The target was a DUF4258 domain-containing protein from Oribacterium. Its binding site combined strand and helical surfaces with neighbouring loops, and the binder was a 124-residue nanobody (VHH). All structures and outcomes described here were computed, and none was confirmed by experiment.

Target sequence: MDLTDIIGFSDSDRILISQHAKNRMFERSINLEDILSCLAECDIIAKYEDDKPFPSCLVLGKDKHGKAIHIVISKNEGYIYLITAYYPNDEIWKEGYRERR

Starting nanobody sequence: QVQLVESGGGLVQAGDSLRLACAASGIPFSKLIMGWFRQAPGKEREYIARIGSDGGSTYYADSVKGRYTISRDNAKNTAYLQMNSLKPEDTANYYCAAIILVRTGPFWRLKSYWGQGTQVTVSS

Structure prediction before any mutation:
């Protein structure tokens, strides 16, 4: 997945959010601005080539307040699907949130 | 019908300031994320600034950081771009844009809207 296809307003019509992802955002108090902030300047830290129905990746960036946030996205037919978003758990992730413990 | 109308462009001299406005209609402005783009002749469109729906989350491209300020007035359904210390290389057609999240079947889609642009020309 090529992050150069994720650009701010110019590619917004290509971003789709499932009802599942929307529910997770609500439960975790993550709003659209947090997602856009992360996607504007993020790193791919894992690729899940075997995910169904399409491959996905985990990106690390910062929310609108500078807090580290994880987003899982998938790309299909020119669209980017937001699968989920969450704040990484320190018990699972090493400092910097790039590697699992 | 959603409309974004830019205004405030014109011809100015290097070092001058200019304030662009983008008035939105036909859509709940308080839910919009607002941004500005510019396109100089022969160049690709450049994303230069964004302001979140709450007014507190901003982004600026390095080319304008420190010289441009984006703001919004939800009571007037308008976003602004204050441009200071203008240079000839800032000459471009300036476009405002908006993003809102809308329900589309089983998904939520980020929907974007674009203005027609306003010309800014900076002479030396």
């Amino acid at each position: 997945m090529d992050l150069t296809d994720i650009i701010g307003f110019s590619d917004s019509d290509r971003i789709l959010i499932s009802q599942h992802a929307k529910n997770r955002m609500f439960e975790r108090s993550i709003n659209l601005e947090d997602i856009l902030s992360c996607l504007a300047e993020c790193d791919i830290i894992a690729k899940y080539e075997d995910d169904k129905p399409f491959p996905s990746c985990l990106v690390l960036g910062k929310d609108k307040h500078g807090k580290a946030i994880h987003i899982v996205i998938s790309k299909n037919e020119g669209y980017i699907y937001l699968i989920t978003a969450y704040y990484p758990n320190d018990e699972i992730w090493k400092e910097g949130y790039r590697e699992r413990r | 019908q959603v409309q974004l109308v830019e205004s405030g462009g014109g011809l100015v001299q290097a070092g001058d300031s200019l304030r662009l406005a983008c008035a939105a209609s036909g859509i709940p402005f308080s839910k919009l994320i607002m941004g500005w783009f510019r396109q100089a002749p022969g160049k690709e469109r450049e994303y230069i600034a964004r302001i979140g729906s709450d007014g507190g989350s901003t982004y600026y491209a390095d080319s304008v950081k420190g010289r441009y300020t984006i703001s919004r007035d939800n009571a007037k359904n308008t976003a602004y771009l204050q441009m200071n210390s203008l240079k000839p290389e800032d000459t471009a057609n300036y476009y405002c844009a908006a993003i809102i999240l809308v329900r589309t079947g089983p998904f939520w889609r980020l929907k974007s809207y674009w203005g027609q642009g306003t010309q800014v020309t900076v002479s030396s």

Numbering is sequential along each chain and follows no antibody scheme. Residues belong to the binder unless labelled as the target's.

In the starting model, Phe37, Tyr47, Arg50, Ala97 and Ile99 formed a pocket around target Phe9. In the third binding loop (CDR3), Trp108 and Leu110 paired backbone to backbone with the target strand carrying Ile15 and Ile17, while CDR2 met target Glu33 and Lys64. Each variant was built on the running best and compared with it.

## Variant 1: position 109

The first variant carried leucine in place of Arg109 in CDR3, and the predicted verdict was an improved binder. Arginine had rested against target Leu16 and hydrogen-bonded to the backbone of target Asp13. Leucine gave up that bond but lay against both residues, and Lys111 gained a salt bridge to target Asp13. The new charge pair and a better hydrophobic match to target Leu16 may both have helped. The substitution was carried forward.

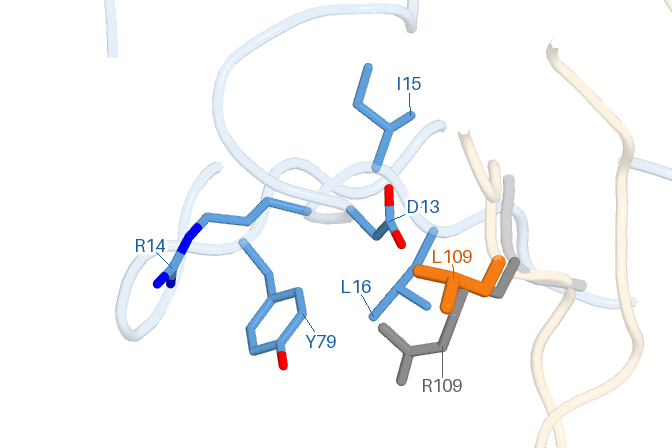
Leucine (orange) in place of Arg109 (gray), with target residues including Asp13 and Leu16 in blue. The close-ups each come from a single predicted structure, whose polar contacts are dashed; the text follows the consensus of the predictions, so the two can differ.

## Variant 2: position 50

Histidine in place of Arg50 in CDR2 was evaluated and was predicted to bind about as strongly as the running best. Either side chain contacted target Phe9, suggesting that histidine could also line the pocket. Tyr47 lost contact with target Phe9, and Ser112 its side-chain hydrogen bond to target Asp13, at no evident net cost. Arg50 was retained.

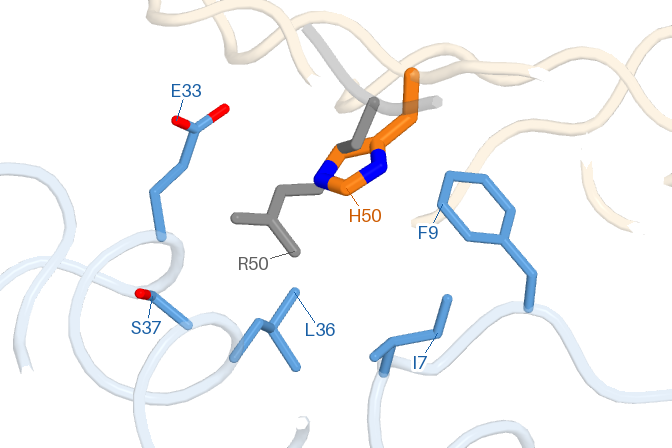
Histidine in place of Arg50, with target Ile7, Phe9, Glu33 and Leu36.

## Variant 3: positions 57, 100 and 103

The binder received threonine in place of Ser57, glycine in place of Ile100 and proline in place of Arg103, and the computed consequence was enhanced binding. In CDR2, threonine lay against target Lys64 as serine had. In CDR3, position 100 made no consistent contact before or after, and proline removed a glancing contact with target Gln19. Ser112 lost its side-chain hydrogen bond to target Asp13.

These contacts did not explain the gain. Glycine and proline might have favored a suitable loop conformation, but no substitution was tested alone. All three were carried forward.

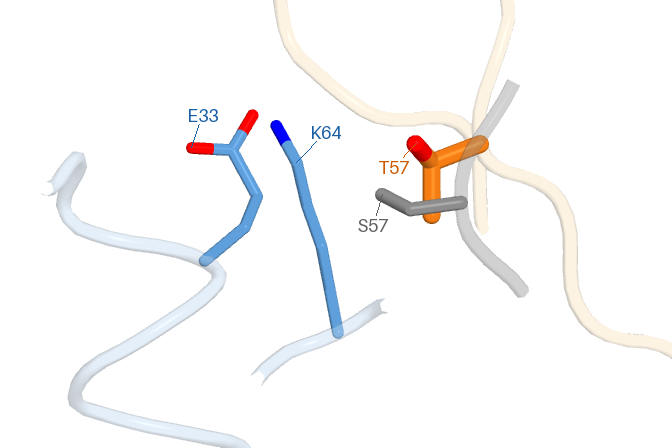
Threonine in place of Ser57, with target Glu33 and Lys64.

## Variant 4: positions 33, 57 and 112

With proline in place of Ile33, leucine in place of Thr57 and tryptophan in place of Ser112, the modelled hold on the target loosened greatly. Position 33 in CDR1 still met target Glu33 but no longer target Leu32, while Leu57 stayed against target Lys64. Ser112 had contacted target Phe9 and bonded through its backbone to target Asp13, whereas tryptophan only grazed target Ser12 and Asp13.

Arg50 also left target Phe9, and Asp54 lost its salt bridge to target Lys64. The damage could not be assigned to one substitution, and none was kept.

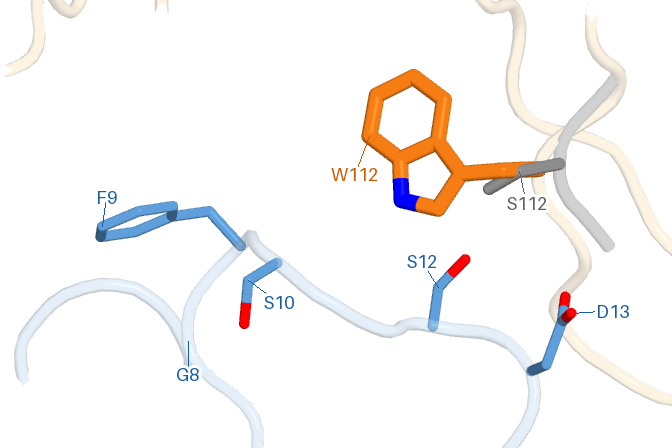
Tryptophan in place of Ser112, with target Phe9, Ser12 and Asp13.

## Variant 5: position 98

As for proline in place of Ala98 in CDR3, predicted binding suffered severely. Alanine had only brushed target Phe9, and proline made no stable contact. Yet the binder shifted, and Phe37, Tyr47 and Arg50 all parted from target Phe9. Proline lacks an amide hydrogen and restricts the backbone, so it probably distorted the segment supporting the pocket. Ala98 was retained.

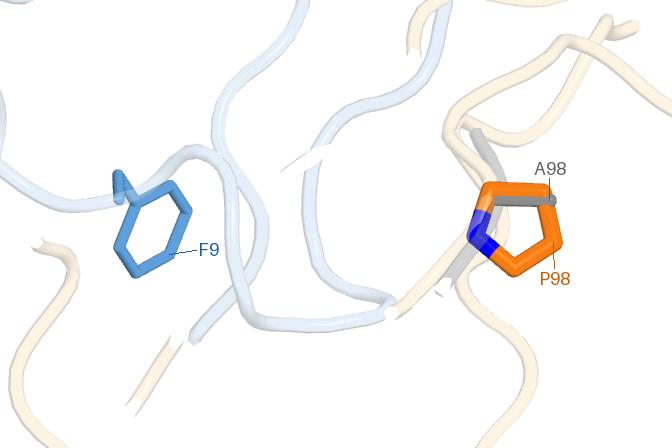
Proline in place of Ala98, with target Phe9.

## Variant 6: positions 34, 50 and 101

In the computational screen, leucine in place of Met34, valine in place of Arg50 and valine in place of Leu101 were together predicted to weaken binding. Position 34 in CDR1 still skimmed target Phe9 and position 50 still lay against it, although Tyr47 no longer did. In CDR3, Leu101 had pressed against target Ile17, Lys22 and Leu32, which the shorter valine scarcely reached. Lost reach was a plausible cause but was not isolated. The variant was discarded.

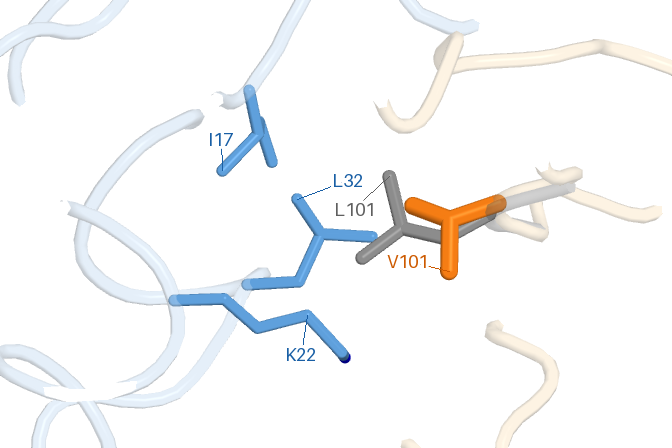
Valine in place of Leu101, with target Ile17, Lys22 and Leu32.

## Variant 7: position 109

For tryptophan in place of Leu109, the predicted verdict was a greatly impaired binder. Tryptophan preserved the contacts with target Asp13 and Leu16, and both it and Ser112 gained hydrogen bonds to that aspartate. However, the Lys111 salt bridge disappeared, and Leu101 left target Ile17. The bulky ring may have displaced neighbours whose interactions mattered more than the added bonds. Leu109 stayed.

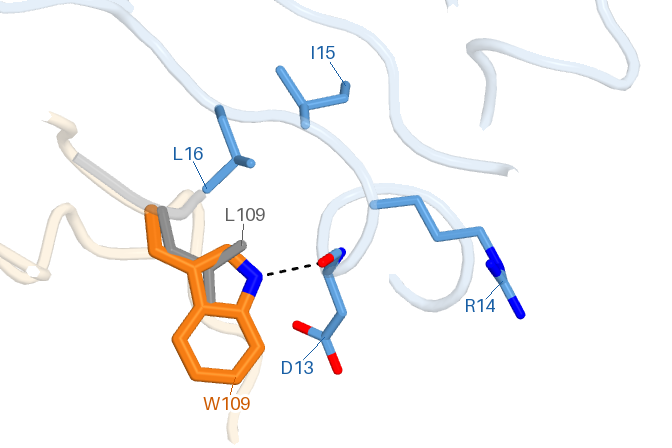
Tryptophan in place of Leu109, with target Asp13, Arg14, Ile15 and Leu16.

## Variant 8: positions 34, 50 and 52

Aspartate in place of Met34, isoleucine in place of Arg50 and histidine in place of Gly52 were evaluated together, and computed binding was weaker than for the running best. Isoleucine kept contact with target Phe9 and added target Leu3, and histidine in CDR2 met target Glu33 more fully than glycine had. Position 34 lost its faint contact with target Phe9, and Asp54 lost its salt bridge to target Lys64, though it also escaped the like charge of target Glu33. Because position 34 usually faces the nanobody core, a charge there may have been costly. None was kept.

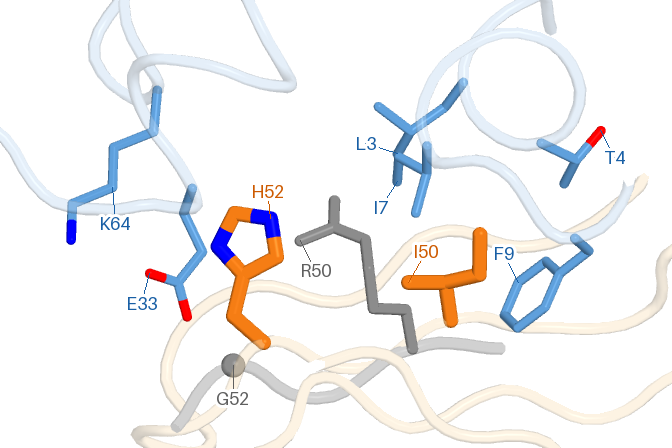
Isoleucine in place of Arg50 and histidine in place of Gly52, with target Leu3, Phe9, Glu33 and Lys64.

## Variant 9: position 99

The binder was given phenylalanine in place of Ile99 in CDR3, and a predicted impairment followed. Isoleucine had touched target Gly8, Phe9 and Leu36, and the ring kept only the latter two. Arg50 and Ala97 lost contact with target Phe9, and the Asp54 salt bridge broke, suggesting that the larger residue crowded the pocket. Ile99 was retained.

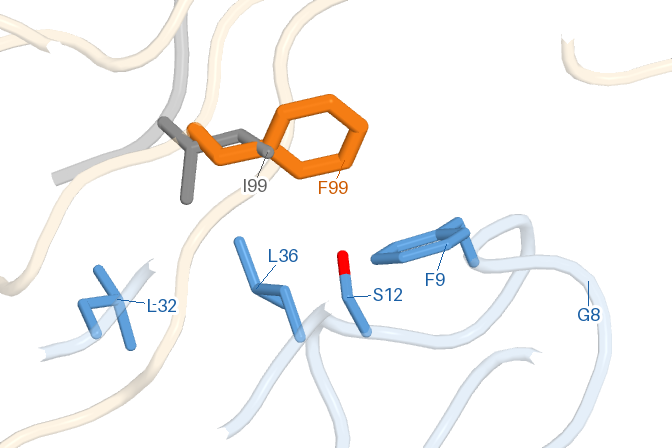
Phenylalanine in place of Ile99, with target Gly8, Phe9 and Leu36.

## Variant 10: position 112

With asparagine in place of Ser112 in CDR3, the modelled hold loosened. Asparagine kept serine's contacts and added hydrogen bonds to target Ser12 and the backbone of target Phe9. Meanwhile, Lys111 lost its salt bridge to target Asp13 and Leu101 left target Leu32. The local gains apparently came at the expense of the wider CDR3 fit, and Ser112 stayed.

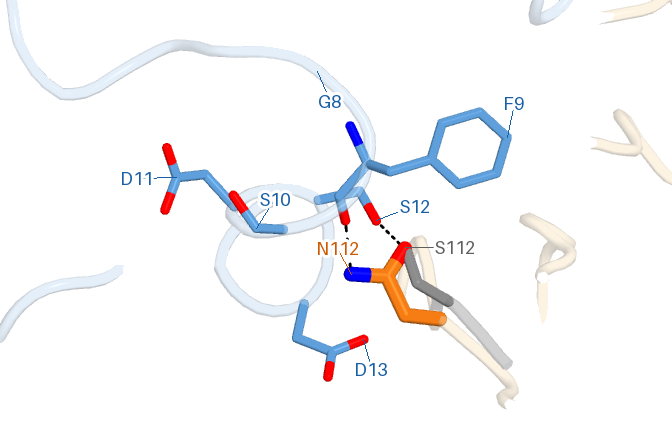
Asparagine in place of Ser112, with the target loop from Gly8 to Asp13.

## Variant 11: positions 97, 106 and 107

In the case of phenylalanine in place of Ala97, tyrosine in place of Pro106 and threonine in place of Phe107, all in CDR3, predicted binding suffered greatly. Ala97 had adjoined target Phe9, Pro106 had grazed target Ser18 and Gln19, and Phe107 had covered target Leu16, Ile17, Ser18 and Tyr81. The variant could not be placed reliably on the target, so its contacts were unknown. An overfilled pocket and lost aromatic cover were both possible causes. It was discarded.

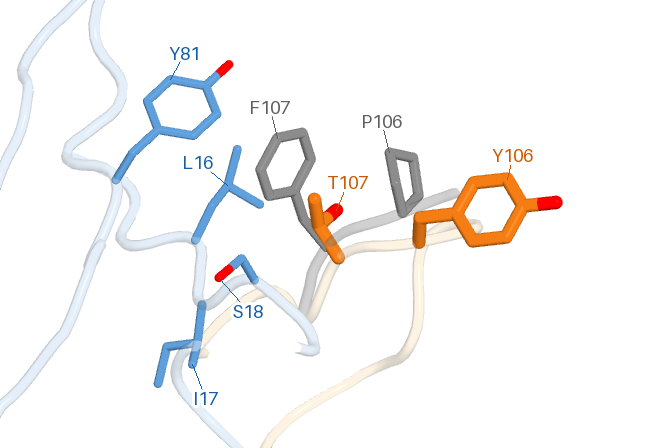
Threonine in place of Phe107 and tyrosine in place of Pro106, with target Leu16, Ile17, Ser18 and Tyr81.

## Variant 12: position 110

In the screen, isoleucine in place of Leu110 in CDR3 was predicted to strengthen binding. It preserved the backbone pairing with target Ile15 and the contacts with target Ile15, Leu32 and Leu36, and also reached target Ile17. Branching nearer the backbone probably suited this hydrophobic patch between strand and helix. Elsewhere, framework Trp114 met target Ser10, and Asp54 no longer sat near the like-charged target Glu33. The substitution was carried forward.

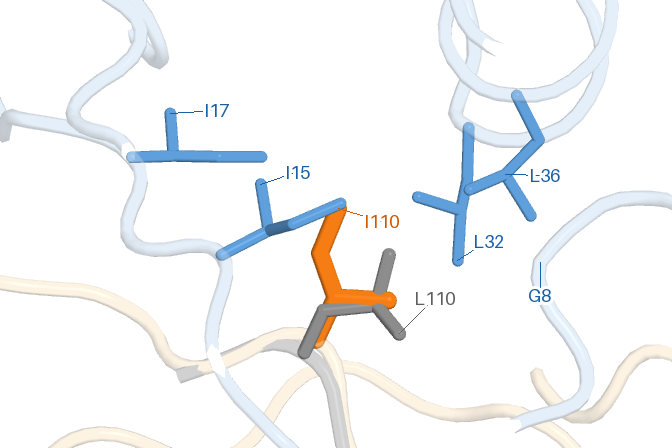
Isoleucine in place of Leu110, with target Ile15, Ile17, Leu32 and Leu36.

## Variant 13: position 99

For leucine in place of Ile99, the computed verdict was an impaired binder. Leucine held on to target Phe9 but lost target Gly8 and Leu36. Ile110 also left target Leu36, and framework Arg45 lost a salt bridge to target Asp11, while hydrogen bonds from Ile110 and Ser112 to the target loop rearranged. Together with the phenylalanine result, this suggested that position 99 depended on isoleucine's shape as well as its hydrophobicity. Ile99 stayed.

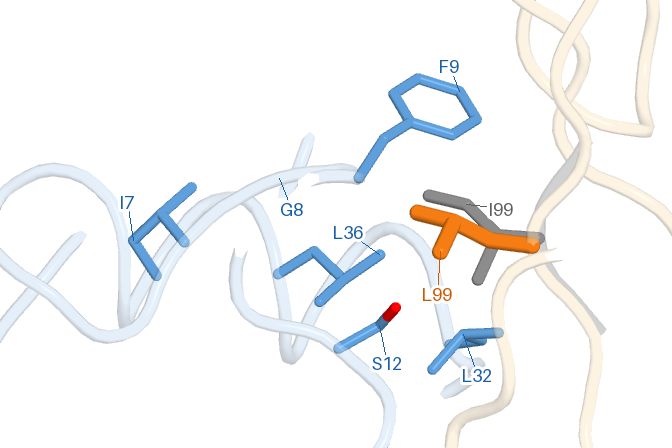
Leucine in place of Ile99, with target Gly8, Phe9 and Leu36.

## Variant 14: position 106

Asparagine in place of Pro106 was evaluated, and the variant was expected to bind about as strongly as the running best. Both residues only skimmed target Gln19, consistent with a peripheral position that contributed little. Pro106 was retained.

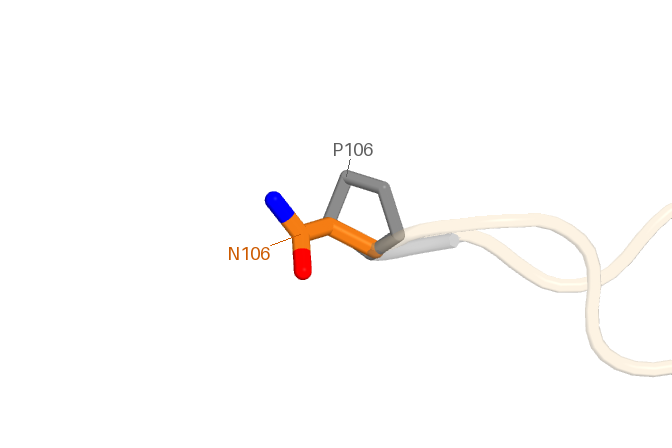
Asparagine in place of Pro106, with no target residue near enough to be drawn.

## Variant 15: position 53

The binder received alanine in place of Ser53 in CDR2, with essentially no net effect on predicted binding. The side-chain hydrogen bond to target Glu33 disappeared, and Asp54 again approached that like charge, but the backbone bond from position 53 persisted. The serine hydroxyl therefore seemed dispensable. The running best was unchanged.

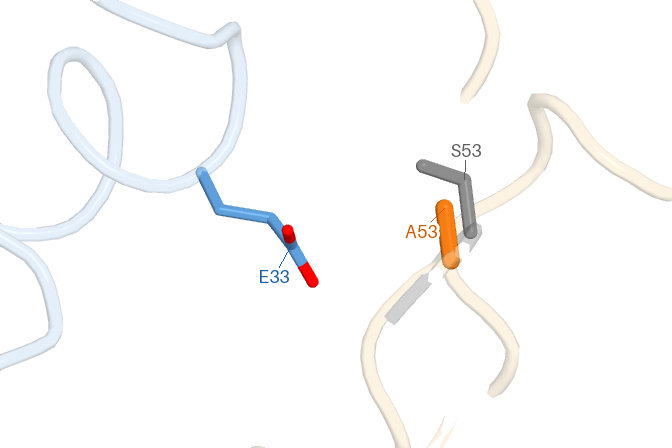
Alanine in place of Ser53, with target Glu33.

## Variant 16: position 52

With asparagine in place of Gly52, the modelled hold was about the same. Asparagine settled against target Glu33, which glycine had hardly reached, but formed no hydrogen bond to it. There appeared to be room for a side chain but little reward for this one, and Gly52 stayed.

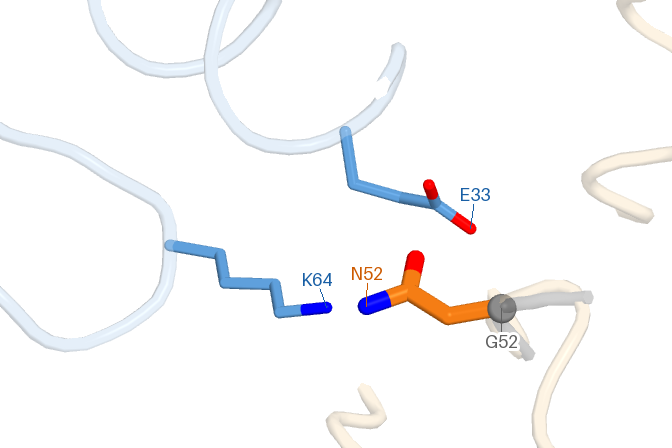
Asparagine in place of Gly52, with target Glu33 and Lys64.

## Variant 17: positions 53, 109 and 112

As for threonine in place of Ser53, arginine in place of Leu109 and arginine in place of Ser112, predicted binding suffered severely. Threonine kept the hydrogen bonds to target Glu33, and Arg109 still lay against target Asp13 and Leu16. Arg112 exchanged serine's bonds to target Ser10 and Asp13 for bonds to target Gly8, Phe9 and Ser12.

The Arg45 salt bridge broke, Arg50 left target Phe9 and Ile99 left target Gly8. Earlier single substitutions cast suspicion on both new arginines, although their shares could not be separated. The variant was discarded.

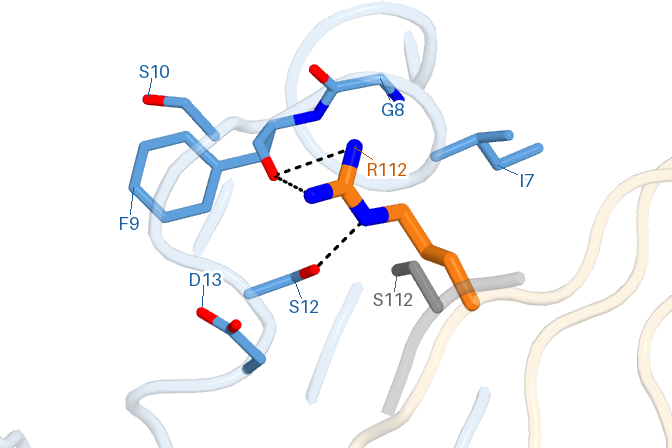
Arginine in place of Ser112, with target Gly8, Phe9, Ser10, Ser12 and Asp13.

## The final design and the target's preferences

The best design overall was variant 12, with threonine in place of Ser57, glycine in place of Ile100, proline in place of Arg103, leucine in place of Arg109 and isoleucine in place of Leu110. It was predicted to bind far better than the starting nanobody, and its interface was modelled with moderate confidence.

Final nanobody sequence: QVQLVESGGGLVQAGDSLRLACAASGIPFSKLIMGWFRQAPGKEREYIARIGSDGGTTYYADSVKGRYTISRDNAKNTAYLQMNSLKPEDTANYYCAAIGLVPTGPFWLIKSYWGQGTQVTVSS

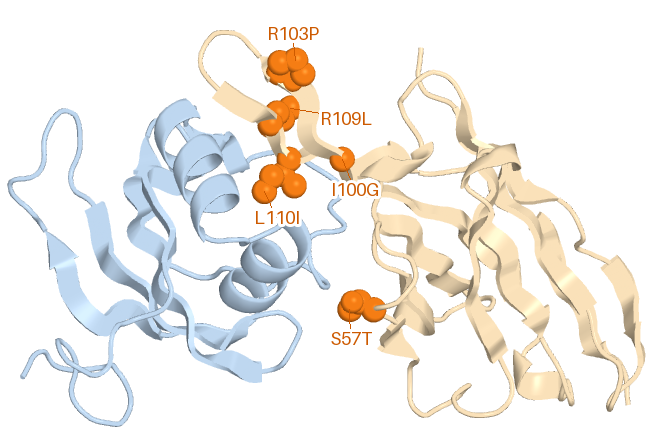
The final complex, with the target in pale blue, the binder in pale orange and the side chains that differ from the start as orange spheres.

The predictions favored an intact pocket for target Phe9, built from Phe37, Tyr47, Arg50, Trp114, a small Ala97 and a β-branched Ile99. Histidine was tolerated at position 50. They also favored a CDR3 paired with the target strand through the backbones of Trp108 and Ile110, with isoleucine filling the patch beside the helix and leucine preferred to arginine or tryptophan at 109. Aromatic Phe107 and aliphatic Leu101 extended this surface, although neither was tested alone.

Along the target loop, the favored arrangement was a small serine at 112, with Arg45 and Lys111 supplying positive charge opposite target Asp11 and Asp13. Positions 52, 53 and 106 accepted the single substitutions tried, without benefit.

The predictions argued against proline at 98, leucine or phenylalanine at 99, tryptophan at 109 and larger residues at 112. Extra hydrogen bonds did not improve computed binding when existing packing and salt bridges were lost in exchange.